# A nanobody against a Stenotrophomonas maltophilia cytosolic protein

The starting design is a 119-residue nanobody set against the strands and neighbouring loops of a cytosolic protein from Stenotrophomonas maltophilia. Every structure and verdict on binding here comes from prediction; nothing has been measured.

Target: MYPPGENGIDGVYSHPDPPPDYVITEAKYNTGRLGGPYRDGTRQMDSEWINERLDSKVGVVEARRMRDAMNQGRVESILIRVAEDGTTQSYKLGMDGRVIGPSSF

Starting nanobody: QVQLQESGGGLVQAGGSLRLSCAASGSTSNVFQYGWYRQAPGKLRELVAAIADDGSTHYADSVKGRFTISRDNAKNTVYLQMNSLKAEDTAVYYCNALSLAGRRLTQYWGQGTQVTVSS

Numbering runs sequentially along each chain, with no antibody scheme. In the binder's CDR1, F32 lies against target Y13 and I80. Binder Q33, L47, A50 and H58 gather around target Y29, while framework Y37, R45 and L47 meet the target's E84–G86 stretch. CDR3 reaches target Y13, V23 and F105 through L100, and target I80 and T88 through L105.

Every substitution is in the binder, and each mutant is compared with the parent, the best design up to that point.

## CDR1 and CDR3, from target Y29 to F105

Q33L replaces a CDR1 glutamine that both hydrogen-bonds to target Y29 and rests against it. The modelled interface improves, and this mutant becomes the parent. Leucine keeps the packing without the hydrogen bond, and binder F32 gains contact with target T25. A nonpolar neighbour may suit the tyrosine ring better than an amide does.

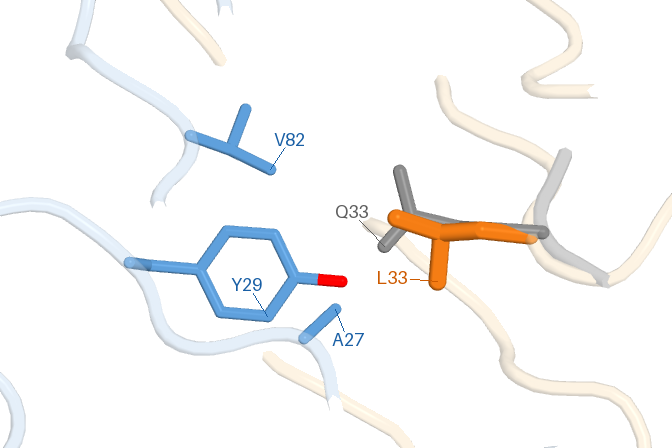
Q33L beside target A27, Y29 and V82, with the old side chain gray, the new one orange and target residues blue. The close-ups each come from a single predicted structure, whose polar contacts are dashed; the description keeps to bonds found in a majority of the models.

R104P changes a CDR3 arginine that only grazes target F105. It is predicted to improve binding and is carried forward. Proline makes just as little contact, but neighbouring binder R103 now packs against target S104. Because proline restricts the backbone, the benefit may come from the shape of the loop.

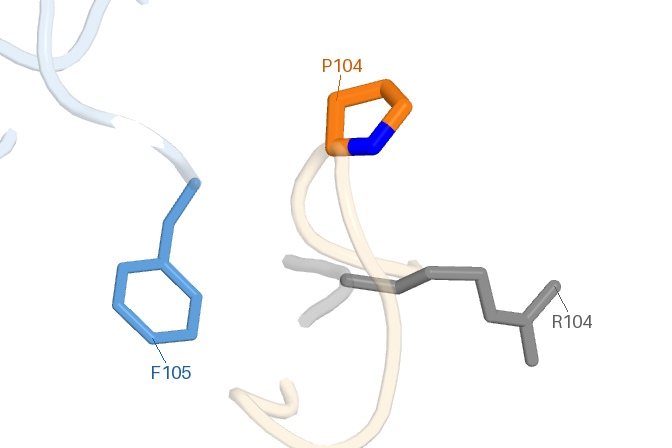
R104P next to target F105.

N30K alters a CDR1 asparagine in faint contact with target Y13, S14 and P16. The modelled interface is about as good as before, so the parent stays. Lysine hydrogen-bonds to the backbone of target S14 and leans on P16, while binder L33 loses target Y29. The gains and the loss may cancel.

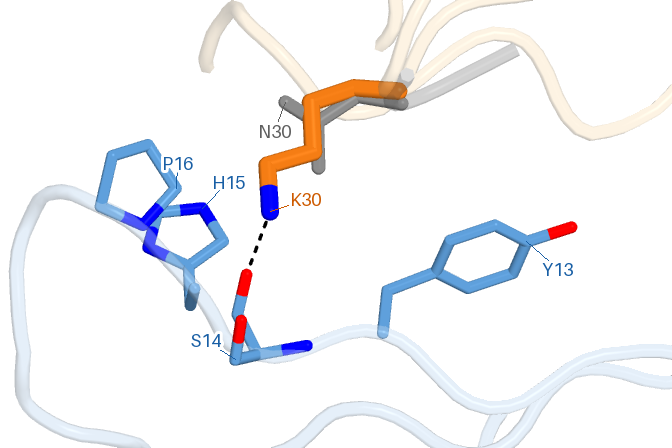
N30K alongside target Y13, S14, H15 and P16.

L100Q swaps out the leucine nestled among target Y13, V23, T25 and F105. This mutant is less likely to bind, by the model, and is dropped. Glutamine keeps target Y13 and hydrogen-bonds to T25, but gives up V23 and F105; binder F32 also loses target Y13. A polar bond seems to be poor compensation for hydrophobic packing here.

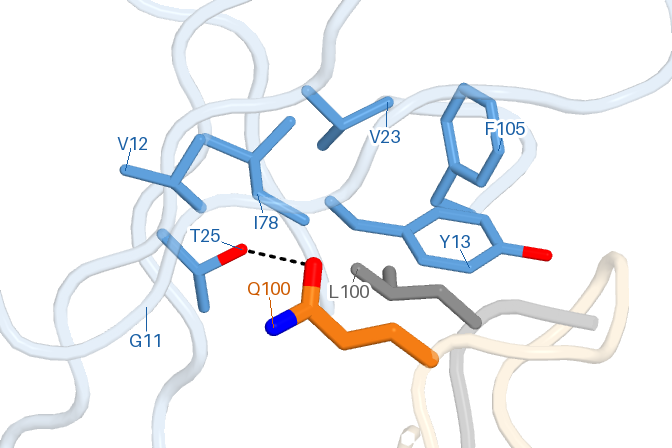
L100Q among target Y13, V23, T25 and F105.

## CDR2 at target D10, and the flanking loops

A52K+D54Y+L100V changes two regions together. Binder A52 scarcely reaches target D10, and D54 sits against it, sharing a backbone hydrogen bond but also a negative charge. L100 occupies the hydrophobic patch just described. The combination is expected to help, and it becomes the parent.

K52 forms a salt bridge with target D10 and hydrogen-bonds to the backbone of A27. Y54 lies against target D10, G11 and K57, while V100 retains target Y13 and F105. Trading repulsion for attraction at D10 is a plausible explanation, though this mutant cannot divide the credit among its substitutions.

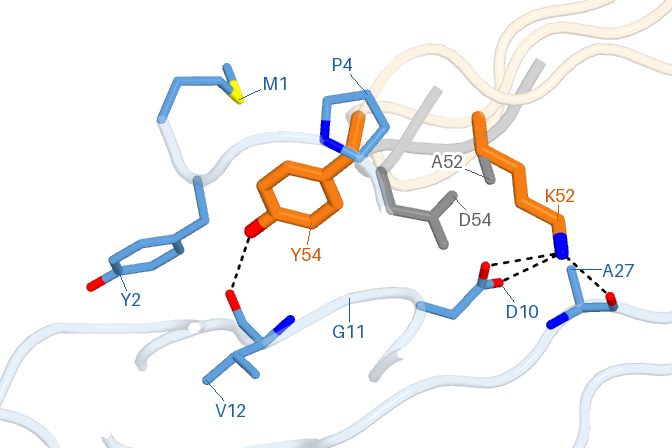
A52K and D54Y near target D10, G11, V12 and A27.

T28I replaces a CDR1 threonine with no consistent target contact. The modelled interface improves, and the substitution joins the parent. Isoleucine also stays clear of the target, yet binder N30 now packs against target Y13, F32 against A27, and E46 against E84. The effect is presumably indirect, perhaps through how CDR1 settles.

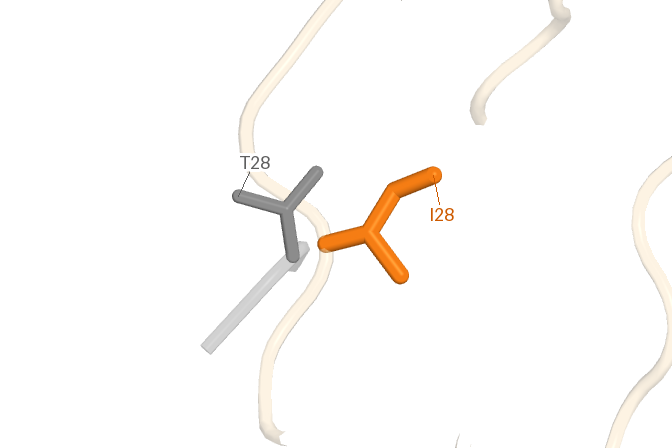
T28I, with no target residue near enough to be drawn.

## Around target Y13 and I80

In H58N+A101L+L105K, the outgoing histidine rests on target Y29, the alanine brushes target H15 and P16, and the leucine covers target I80 and F105. The set is predicted to impair binding severely and is discarded. N58 still meets target Y29 and L101 remains marginal, but K105 finds no stable partner. Hydrogen bonds from binder N30, V31 and D53 to target S14 and Y13 vanish too. A charge on a hydrophobic patch is the natural suspect, although it is not tested alone.

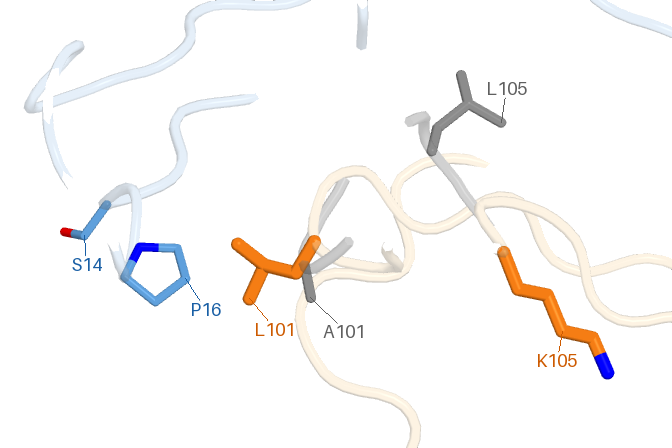
L105K and A101L, with the old binder overlaid on the new pose and target S14 and P16 drawn.

N30D+F32Y+L105Y acts on the same region. Binder N30 touches target Y13 and bonds to the S14 backbone, F32 sits among target Y13, T25, A27 and I80, and L105 covers target I80 and F105. The modelled interface deteriorates sharply, and the parent stands.

Y32 hydrogen-bonds to target D10 and the A27 backbone but leaves Y13. D30 lacks the bond to target S14, and binder V31 loses its bond to target Y13, whereas Y105 keeps the leucine's partners. The new hydroxyl at position 32 may draw CDR1 out of place, but the blame cannot be assigned to one substitution.

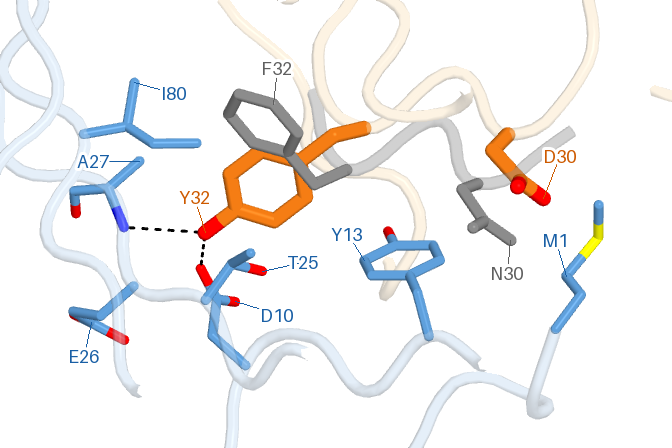
F32Y and N30D with target D10, Y13, T25, E26, A27 and I80.

L105W on its own enlarges the side chain over target I80 and F105. The mutant is about as likely to bind as the parent, by the model, and is not adopted. Tryptophan extends to target V23, T25 and I78, but binder N30 and V31 lose their hydrogen bonds to the target, and L33 loses target Y29. Extra coverage in one place apparently costs fit in another.

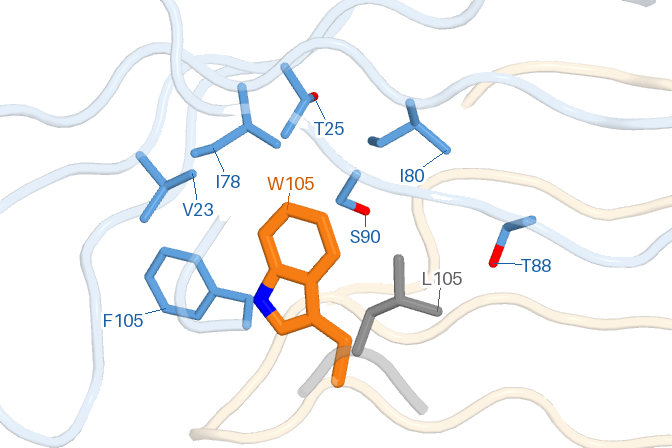
L105W against target V23, T25, I78, I80 and F105.

## The target's D10–Y13 segment and Y29

L33F+Y54R+V100E involves all three CDRs. In the parent, L33 meets target Y29, Y54 meets target D10, G11 and K57, and V100 meets target Y13, T25 and F105. These substitutions are expected to hurt badly and are rejected. No reliable pose emerges, so new contacts cannot be read. Burying glutamate at position 100 would be costly, consistent with the glutamine result, but the other changes may contribute.

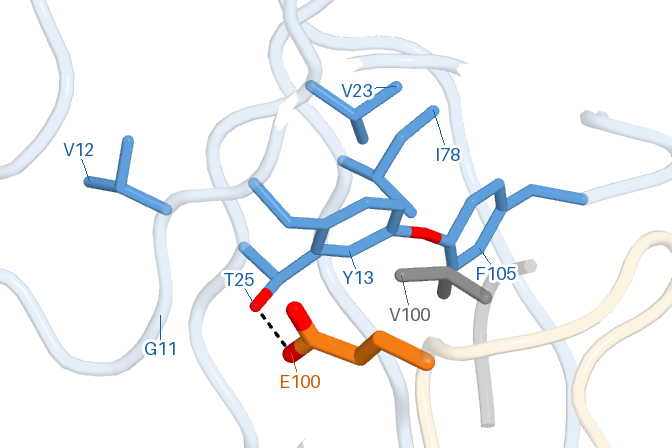
V100E with target Y13, V23, T25, I78 and F105.

N30Y+Y54R+L105I replaces the asparagine at target Y13 and S14, the tyrosine at target D10, G11 and K57, and the leucine at target I80 and F105. Binding is predicted to be impaired, so the parent is kept. Y30 preserves the old contacts and adds target P16, and I105 keeps the leucine's partners. R54 lies against target G8 and D10 without forming a salt bridge. Backbone hydrogen bonds from binder V31 to target Y13 and from L47 to E84 are lost, suggesting a shifted fit with no single clear cause.

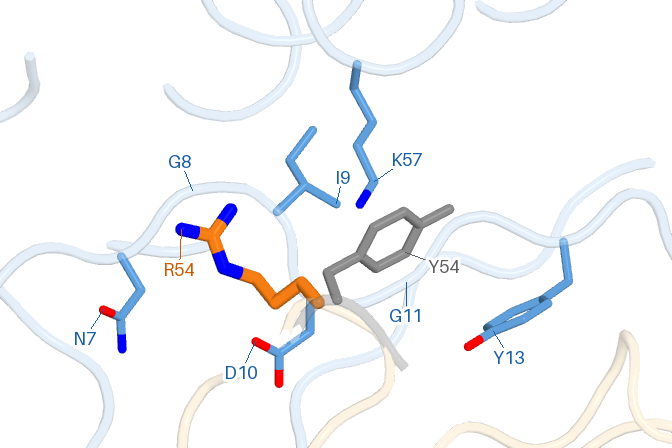
Y54R near target G8, D10, G11 and K57.

A50L enlarges a CDR2 alanine that touches target Y29. It is expected neither to help nor to hurt, and is left out. L50 packs against the same ring while binder L33 loses it, so one leucine may simply stand in for the other.

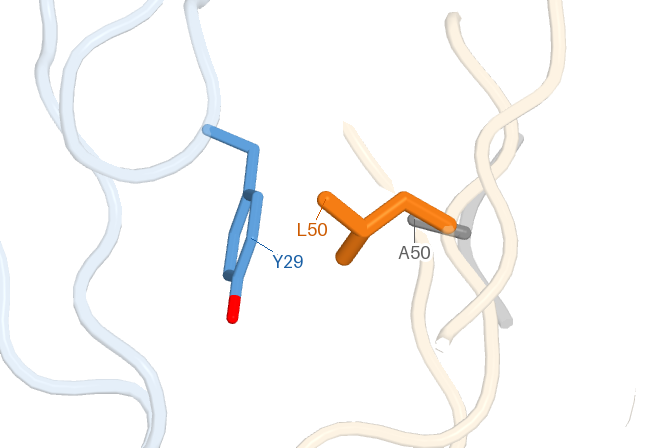
A50L beside target Y29.

Y54T shrinks the residue spanning target D10, G11 and K57. The modelled interface holds roughly steady, and the parent keeps its tyrosine. Threonine touches only target D10, which suggests that the aromatic ring and its longer reach are dispensable.

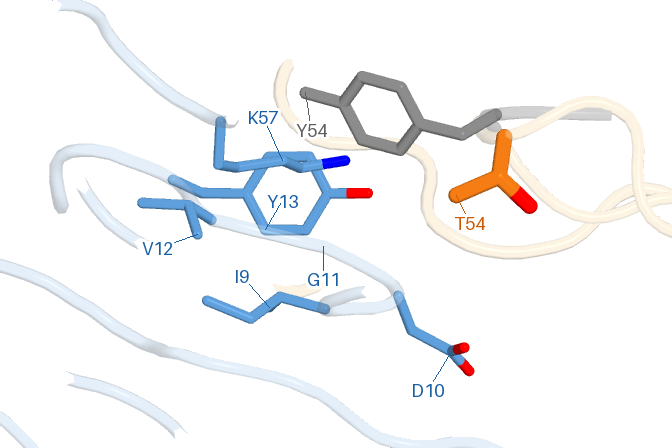
Y54T with target D10, G11 and K57.

N30S+Y54E+H58D changes the binder's contacts with target Y13 and S14, with D10, G11 and K57, and with Y29, respectively. The mutant is less likely to bind, by the model, and is set aside. S30 hardly reaches target Y13, D58 stays on target Y29, and E54 again puts a negative charge beside target D10. Both that repulsion and the looser CDR1 contact could contribute.

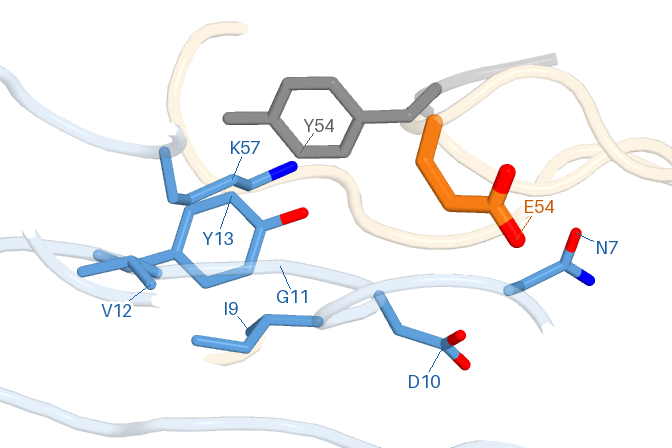
Y54E near target D10, G11, Y13 and K57.

## Target D10 and E26, and the patch around F105

K52I removes a lysine that, in the current parent, forms salt bridges with target D10 and E26 and hydrogen-bonds to the A27 backbone. The modelled interface deteriorates, so lysine stays. Isoleucine merely rests against target D10. As a lone substitution, this supports the inference that these acidic residues favor a positive, hydrogen-bonding partner.

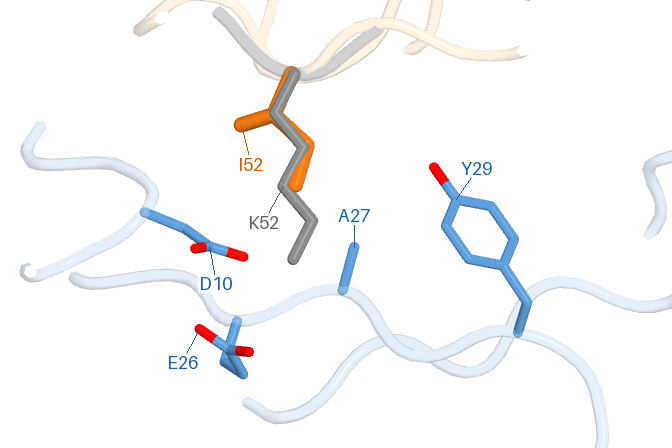
K52I facing target D10, E26, A27 and Y29.

L105I, now alone, moves the branch point of the side chain over target I80 and F105. Predicted binding is essentially unchanged, and leucine is retained. Isoleucine keeps both partners, so the patch seems tolerant of different hydrophobic shapes. This also points to N30Y, Y54R or the combination as the cause of the earlier decline with N30Y+Y54R+L105I.

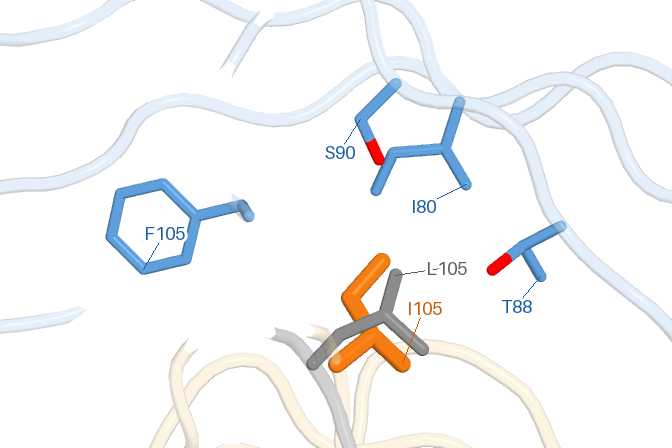
L105I with target I80, T88, S90 and F105.

R103E reverses the charge of a CDR3 arginine that hydrogen-bonds to target S104 and the P19 backbone, and packs against S104 and F105. It is predicted to impair binding greatly and is not kept. Glutamate makes only glancing contact with target S104 and F105, and binder V31, K52 and V100 each lose a contact as well. The arginine probably anchors the loop, using a reach and hydrogen-bond donors that glutamate lacks.

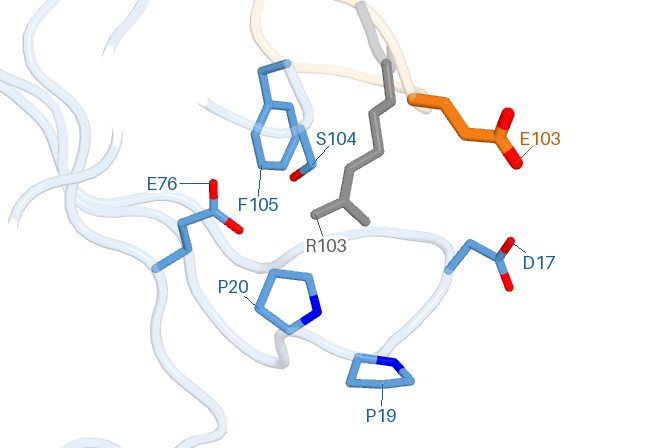
R103E near target D17, P19, P20, S104 and F105.

## What the target wants

The best design carries T28I+Q33L+A52K+D54Y+L100V+R104P. It is far more likely to bind than the starting design, by the model, and its interface is predicted with confidence.

Final nanobody: QVQLQESGGGLVQAGGSLRLSCAASGSISNVFLYGWYRQAPGKLRELVAAIKDYGSTHYADSVKGRFTISRDNAKNTVYLQMNSLKAEDTAVYYCNALSVAGRPLTQYWGQGTQVTVSS

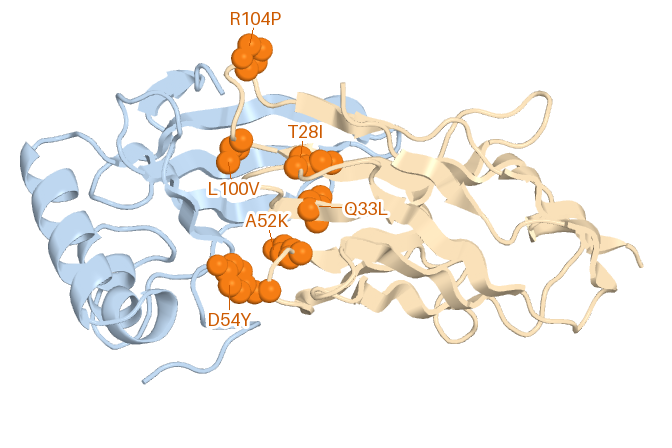
The whole final complex, target pale blue and binder pale orange, with side chains that differ from the start shown as orange spheres.

The predictions favor nonpolar side chains over the target's hydrophobic surface: binder F32 at target Y13 and I80, L33 at target Y29, and V100 at target Y13 and F105. Binder position 105 accepts leucine, isoleucine or tryptophan over target I80 and F105. Extra bulk there or at position 50 brings no predicted gain.

Two positive binder residues have the clearest support: K52 between target D10 and E26, and R103 at target P19 and S104. Binder position 54 does about equally well with neutral tyrosine or threonine. I28 and P104 are favored despite little or no direct contact, probably because they shape their loops. The framework contacts with target E84–G86 persist but are not tested by substitution.

The predictions argue against glutamine at binder position 100, isoleucine at 52 and glutamate at 103. Less certainly, since the evidence comes from combined substitutions, they disfavor a charge at 54, 100 or 105 and tyrosine at 32. Many of the poorer mutants also lose the backbone hydrogen bond from binder V31 to target Y13, so it is worth preserving, though the tryptophan mutant shows that its loss can be tolerated.